Q: The target is a DUF4224 domain-containing protein from Dyella sp.

Target sequence: MIHDALITADELAQVTGYDQDAALKRALTQAGIRWFPGKNGRPWTTISLINAAGGLKVLAQNDDGLYQGNIL

Starting binder: SKKKMIKKIKKKIKKAKKIIEKIKKIMNKDAKETEKYLKILQKILKKIKKELKKLEKHHHDDDEIENLSIQLFILLLNFLVLMKLVKRIKQNQ

In silico complex, binder last:
Amino acid sequence: MIHDALITADELAQVTGYDQDAALKRALTQAGIRWFPGKNGRPWTTISLINAAGGLKVLAQNDDGLYQGNIL
Amino acid sequence: SKKKMIKKIKKKIKKAKKIIEKIKKIMNKDAKETEKYLKILQKILKKIKKELKKLEKHHHDDDEIENLSIQLFILLLNFLVLMKLVKRIKQNQ
């Protein structure tokens, strides 16, 4: 359930008020939340990825995996 | 004033964080109380959003205001996650 719940660009825009994909991507990156490009480059994430962001500062030294969201 | 408004927003952010933690503790145990705190959280986040929009309109490129915007963004996503989890718990009952 928790690991399976996708959060779409539309849901992100609706709850945050960020209407543009570029603004969503920038905000997700600034918040340390890993996200992926979907169809037409629209960003999506997951409940697990949002929850993991709470520990990103602690996990920054962990490995390169948490860094990938900023590269996309 | 800018400084006074930032203080008010920071207080509301702290309150929102506490409510999120409360919901996480009770959401599997007390559906009625969970819905009550979700409504309170939504109201607080709406207020923060309004106040922060005012600041952003009058103070461009301010690092402290931008930091508050990031914190609000995270809180809104936490709210979305809680809404989805609570909905799932209801469906499994």

All structures and binding changes here are computed, and none has been confirmed by measurement.

Does K84R move predicted binding up, down or leave it flat?

A: Flat. In the binder's third helix, Lys84 lies against target Ile7 and Ile47 and forms a salt bridge with Glu11. Arginine, also positive, keeps the bridge and Ile47, trading Ile7 for a hydrogen bond to the target's Leu6 backbone as the pose shifts. The starting design remains the incumbent, the best so far.

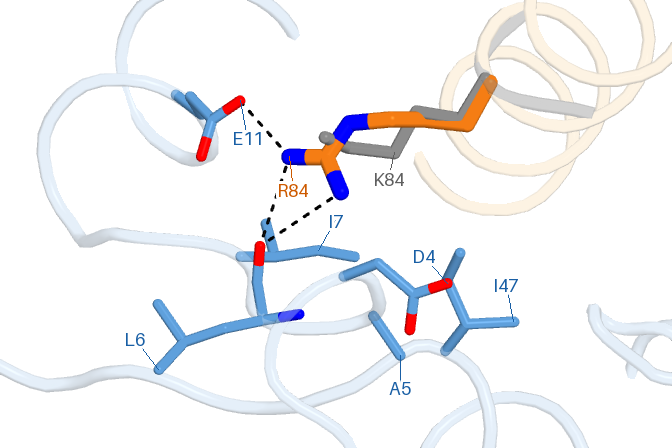
K84R near Leu6, Ile7, Glu11 and Ile47, with the old side chain gray, the new one orange and target residues blue. Each close-up shows one of several predicted models, with close polar atoms joined by dashes; the description keeps to bonds found in a majority of the models.

Q: Is L80E expected to weaken or strengthen the binder's grip?

A: Weaken it. Leu80 rests on target Ile7, Glu11 and Val15. Glutamate keeps only the Val15 packing and brings a negative charge close to Glu11, so repulsion and lost hydrophobic contact probably both contribute.

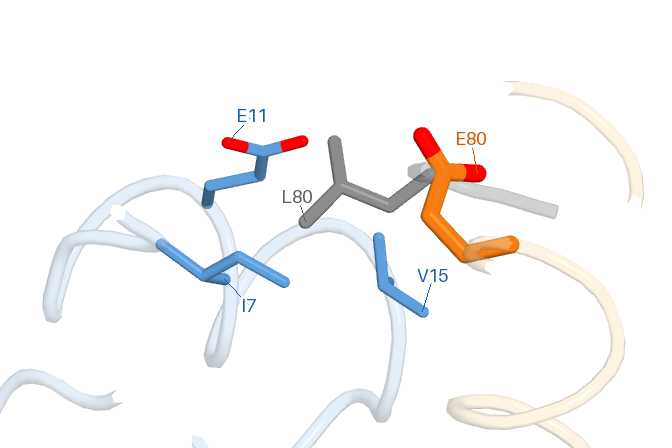
L80E beside target Ile7, Glu11 and Val15.

Q: How does L76Y stack up against the incumbent in the predictions?

A: Behind it. Leu76 touches target Thr16, and tyrosine reaches Val15 as well. The added contact brings no benefit, and the contacts alone don't explain the decline.

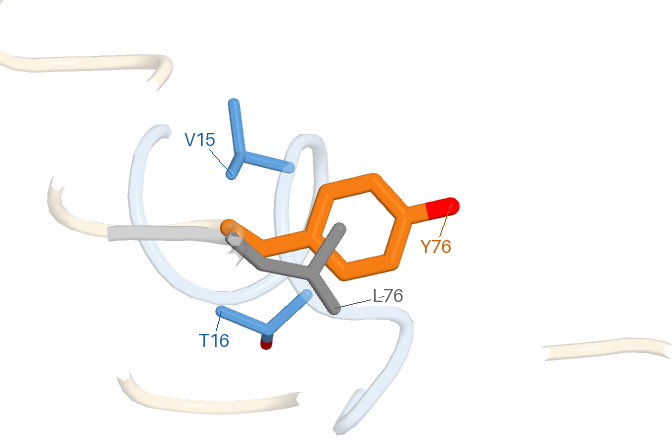
L76Y with target Val15 and Thr16.

Q: Which way does computed binding go with K84W?

A: Neither way. Tryptophan gives up the salt bridge to target Glu11 and the Ile7 contact, lying against Ala5 and Ile47 in a shifted pose. New packing here and along the helix may offset those losses.

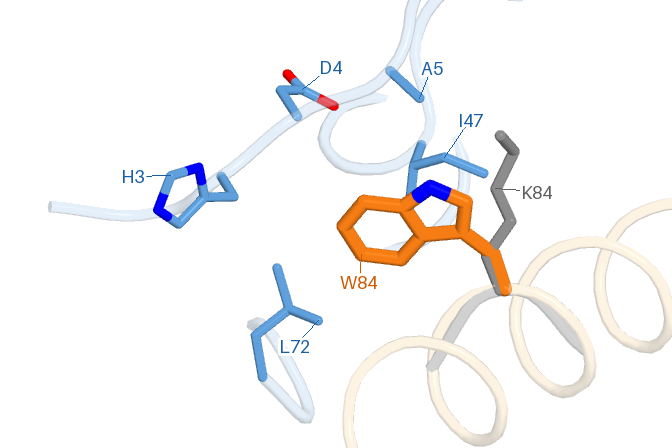
K84W near target Ala5 and Ile47, with the old binder laid onto the new pose.

Q: Up, down or flat for L85V in the model?

A: Flat. The pose shifts, but valine touches target Ile2 just as leucine does. A smaller hydrophobic side chain appears to suffice.

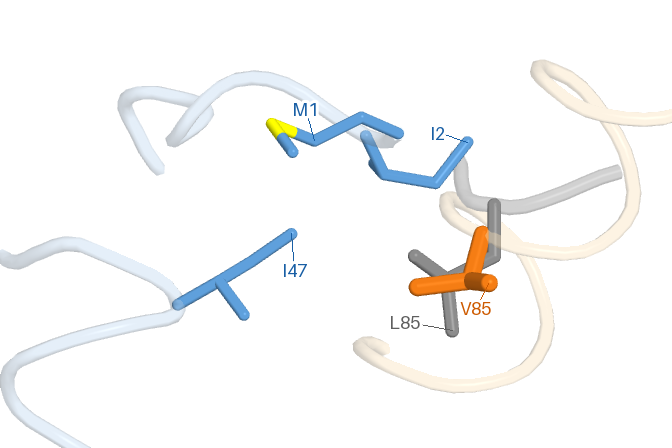
L85V next to target Met1, Ile2 and Ile47.

Q: What does V81Y do to the predicted grip?

A: It weakens it greatly. Val81 sits against target Ile47 and Ile50. Tyrosine keeps only Ile47, the pose moves, and binder Leu77 loses target Leu12. The ring is probably too bulky for this spot.

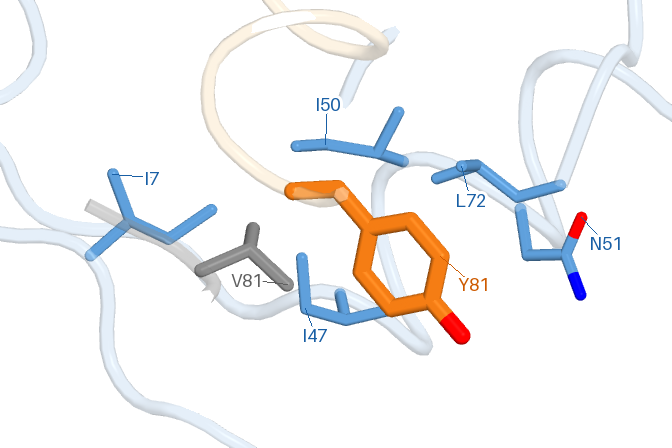
V81Y with target Ile7, Ile47 and Ile50.

Q: Where does R88S stand against the incumbent on modelled binding?

A: Roughly level. Arg88 has no steady contact with the target, so there is little to lose. Serine touches target Ile2, to no clear advantage.

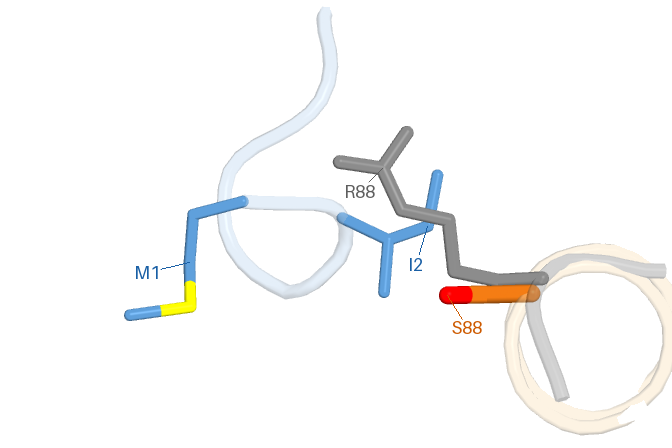
R88S near target Met1 and Ile2.

Q: In which direction does L77A take predicted binding?

A: Upward. Leu77 contacts target Leu12 and Ile50, while alanine keeps only Ile50. Elsewhere, binder Phe73 gains target Ile33, Leu76 gains Val15, and Lys49 hydrogen-bonds to the Val15 backbone, though Lys84 loses Ile47. The smaller side chain may let its neighbors settle more snugly onto the target. This variant becomes the incumbent.

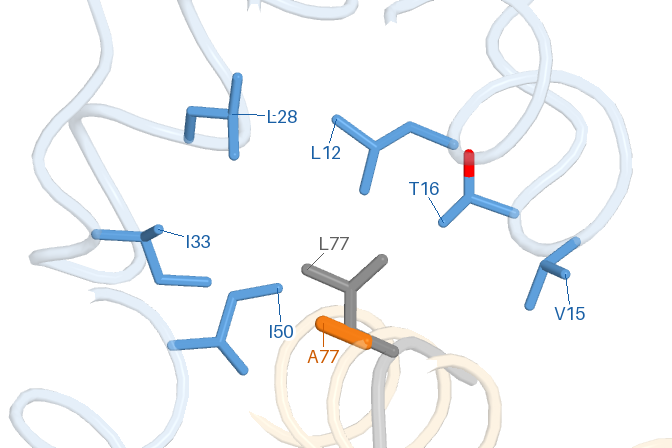
L77A among target Leu12, Val15, Ile33 and Ile50.

Q: With Ala77 in place, is the prediction for N78Q up, down or flat?

A: Flat. Asn78 only grazes target Ile50 and Asn51. The longer glutamine meets the target's terminal Leu72, as do binder Lys24, Val81 and Leu82, but these contacts seem to add little. Asparagine stays.

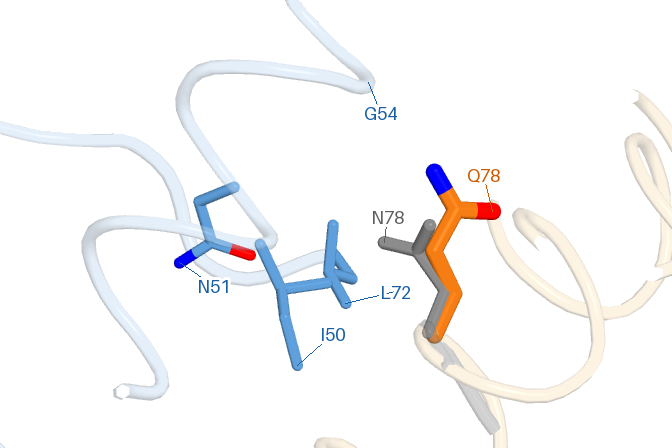
N78Q with target Ile50, Asn51 and Leu72.

Q: Does K84E tighten or loosen the modelled grip?

A: It loosens it. Lysine's salt bridge to target Glu11 gives way to a pairing of like charges, the Ile7 contact goes, and the pose shifts. Since tryptophan manages without the bridge in the starting design, repulsion is the likelier cause.

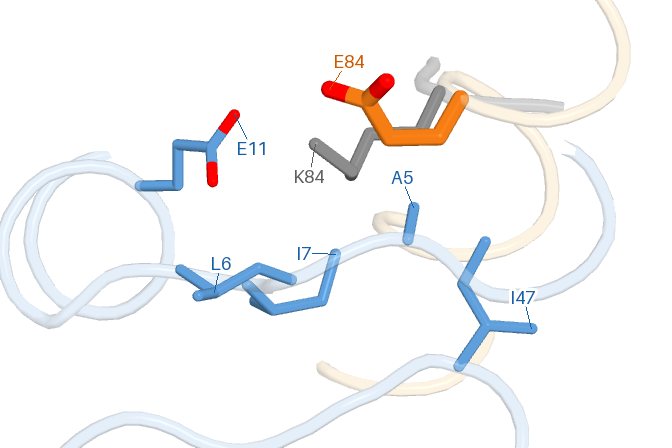
K84E beside target Ile7 and Glu11.

Q: How is L80G predicted to compare with the incumbent?

A: Far behind it. Leu80 now nestles among target Ile7, Glu11, Leu12 and Val15, whereas glycine scarcely reaches Val15. The pose shifts and binder Lys49 loses its hydrogen bond. Glycine can also destabilize a helix, but together with L80E this suggests that the patch needs hydrophobic filling.

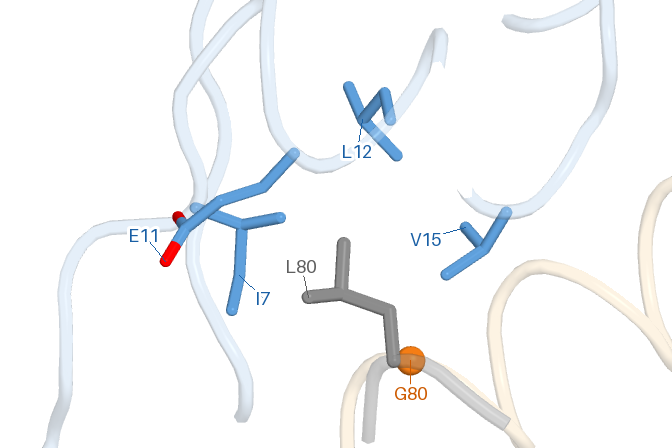
L80G with target Ile7, Glu11, Leu12 and Val15.

Q: What is the direction of any computed change with F73Q?

A: Steeply downward. Phe73 occupies a largely hydrophobic pocket lined by target Thr16, Tyr18, Leu24, Ala27, Leu28, Ala31 and Ile33. With glutamine, the binder cannot be placed reliably, so its contacts are unknown. A polar amide is presumably a poor substitute for the ring.

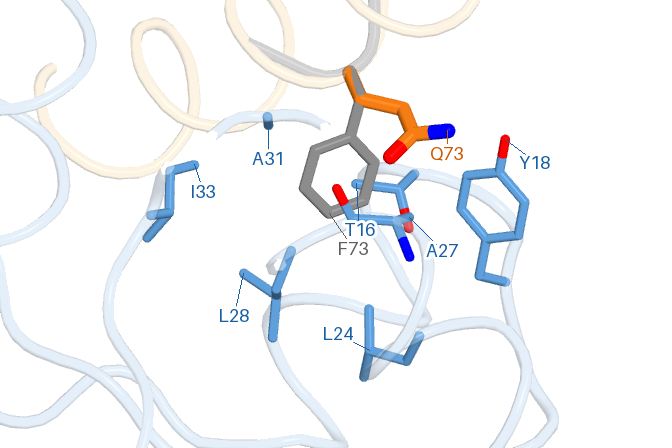
F73Q laid onto the earlier pose, among target Thr16, Tyr18, Leu24, Leu28 and Ile33.

Q: On the Ala77 design, does L76Y send predicted binding up, down or nowhere?

A: Down. Both side chains contact target Val15 and Thr16, but with tyrosine, binder Lys49 loses its hydrogen bond to Val15 and Phe73 loses target Ala31. The larger ring may disturb the surrounding fit, which would suit the decline on both backgrounds.

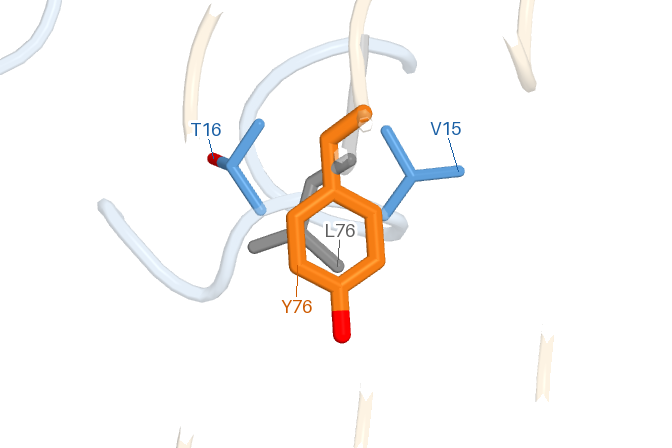
L76Y on the Ala77 design, beside target Val15 and Thr16.

Q: Should F73Y be expected to weaken or strengthen the grip?

A: Weaken it, by a wide margin. The binder adopts a different pose, with tyrosine against target Val15, Thr16 and Ala31 and away from Tyr18, Leu24, Ala27, Leu28 and Ile33. The pocket may have neither room nor a hydrogen-bond partner for the added hydroxyl.

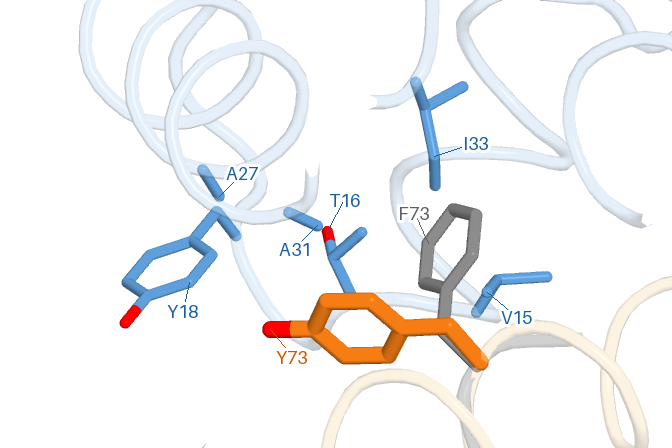
F73Y near target Val15, Thr16 and Ala31, with the old binder laid onto the new pose.

Q: How does F73L fare against the incumbent in the model?

A: It falls far behind. Of phenylalanine's partners on the target, leucine retains only Ile33. The pose shifts, drawing binder Ile74 and Asn78 toward target Ile47, Ile50 and Asn51, while Ile70 loses target Gln30 and Ile74 loses Ala31. Hydrophobicity alone seems insufficient without the ring's size and flat shape.

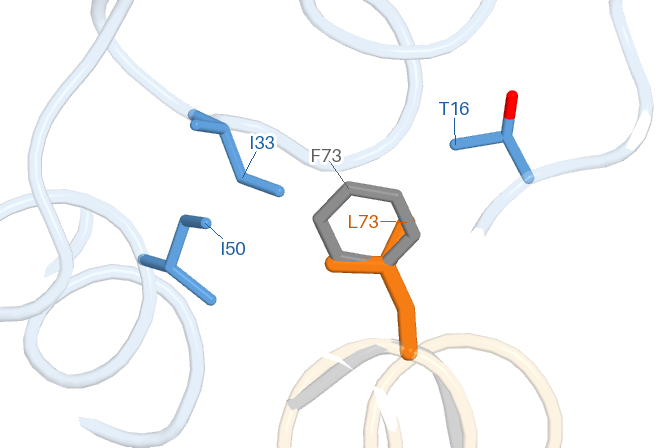
F73L with target Thr16, Ile33 and Ile50, the old binder laid onto the new pose.

Q: Which way does R88Q move predicted binding?

A: Upward. Arg88 just brushes target His3 and Ala5, whereas glutamine lies against His3 and hydrogen-bonds to its backbone. Binder Ile89 also gains target Ile2, and Asn92 bonds to the Met1 backbone. The amide may have the reach to secure the target's N-terminal loop, which the shorter serine only touches in the starting design. This is the new incumbent, carrying L77A+R88Q.

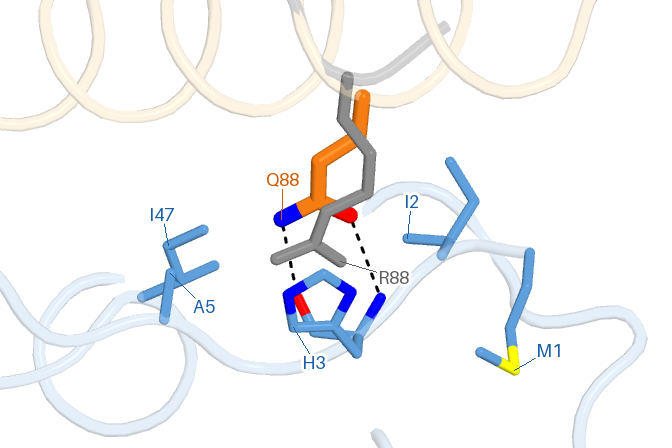
R88Q by target Met1, Ile2 and His3, with the old binder laid onto the new pose.

Q: Is the computed effect of L76I up, down or flat?

A: Sharply down. Isoleucine still contacts target Val15 and Thr16, and the only loss is between binder Phe73 and target Leu24, which hardly explains so large a drop. Branching close to the backbone may fit the helix poorly. As with tyrosine, touching the same partners does not seem to replace leucine's shape.

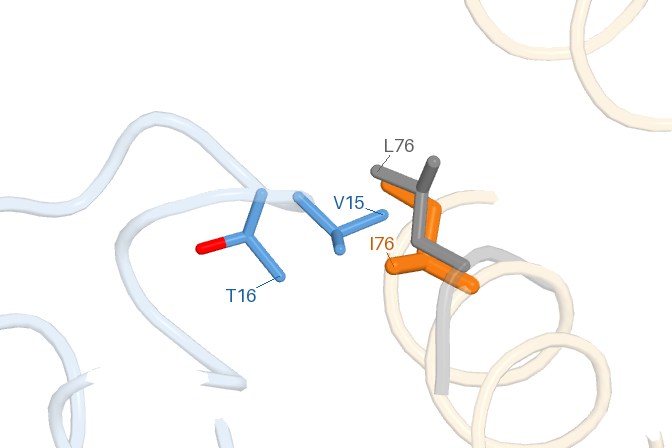
L76I against target Val15 and Thr16.

Q: With Gln88 present, does N78Q weaken or strengthen the predicted grip?

A: Neither, it is essentially unchanged. Asparagine skims target Ile50 and Asn51, and glutamine skims only Ile50. The position appears peripheral, and the incumbent stands.

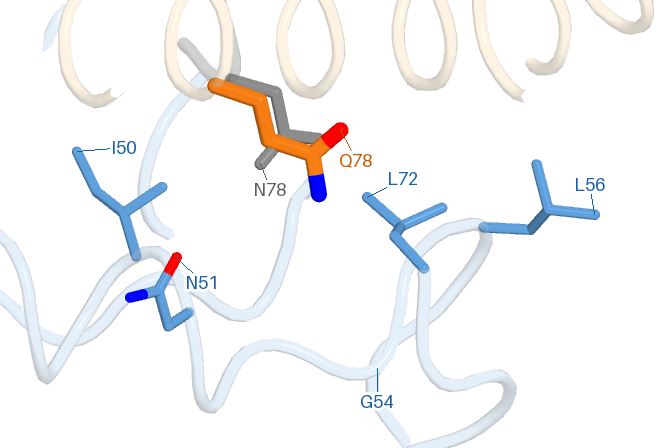
N78Q on the Gln88 design, near target Ile50 and Asn51.

Q: Which design comes out best overall?

A: L77A+R88Q, which is predicted to bind far better than the start and has a confidently modelled interface.

Final binder: SKKKMIKKIKKKIKKAKKIIEKIKKIMNKDAKETEKYLKILQKILKKIKKELKKLEKHHHDDDEIENLSIQLFILLANFLVLMKLVKQIKQNQ

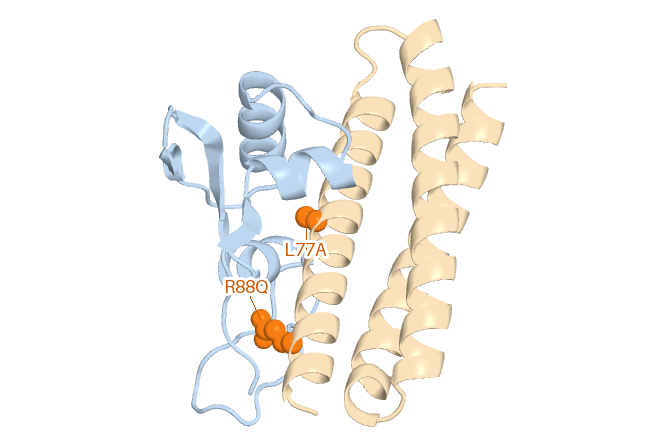
The final complex, with the target pale blue, the binder pale orange and the substituted Ala77 and Gln88 side chains as orange spheres.

Q: What does this target want from a binder?

A: The predictions favor a helix with a closely fitted hydrophobic face. Its anchors are Phe73, in the pocket around target Tyr18, Leu24 and Leu28, and Leu80, over target Ile7, Leu12 and Val15. Leucine is preferred at binder position 76, against target Val15 and Thr16, and small side chains at 77 and 81, alanine and valine, facing target Ile50.

Toward the helix's end, the predictions favor glutamine at 88, bonding to the target's His3 backbone. Lysine at 84 pairs with target Glu11, although arginine and tryptophan do about as well, and positions 78 and 85 accept the conservative substitutions tried. Binder Glu66, Ile70 and Ile74 meet the target around Gln30 and Ala31, but their preferences are untested.

The predictions disfavor negative charge at 80 or 84 near target Glu11, glycine at 80, tyrosine at 76 or 81, isoleucine at 76, and every replacement tried for Phe73, even the closely related tyrosine.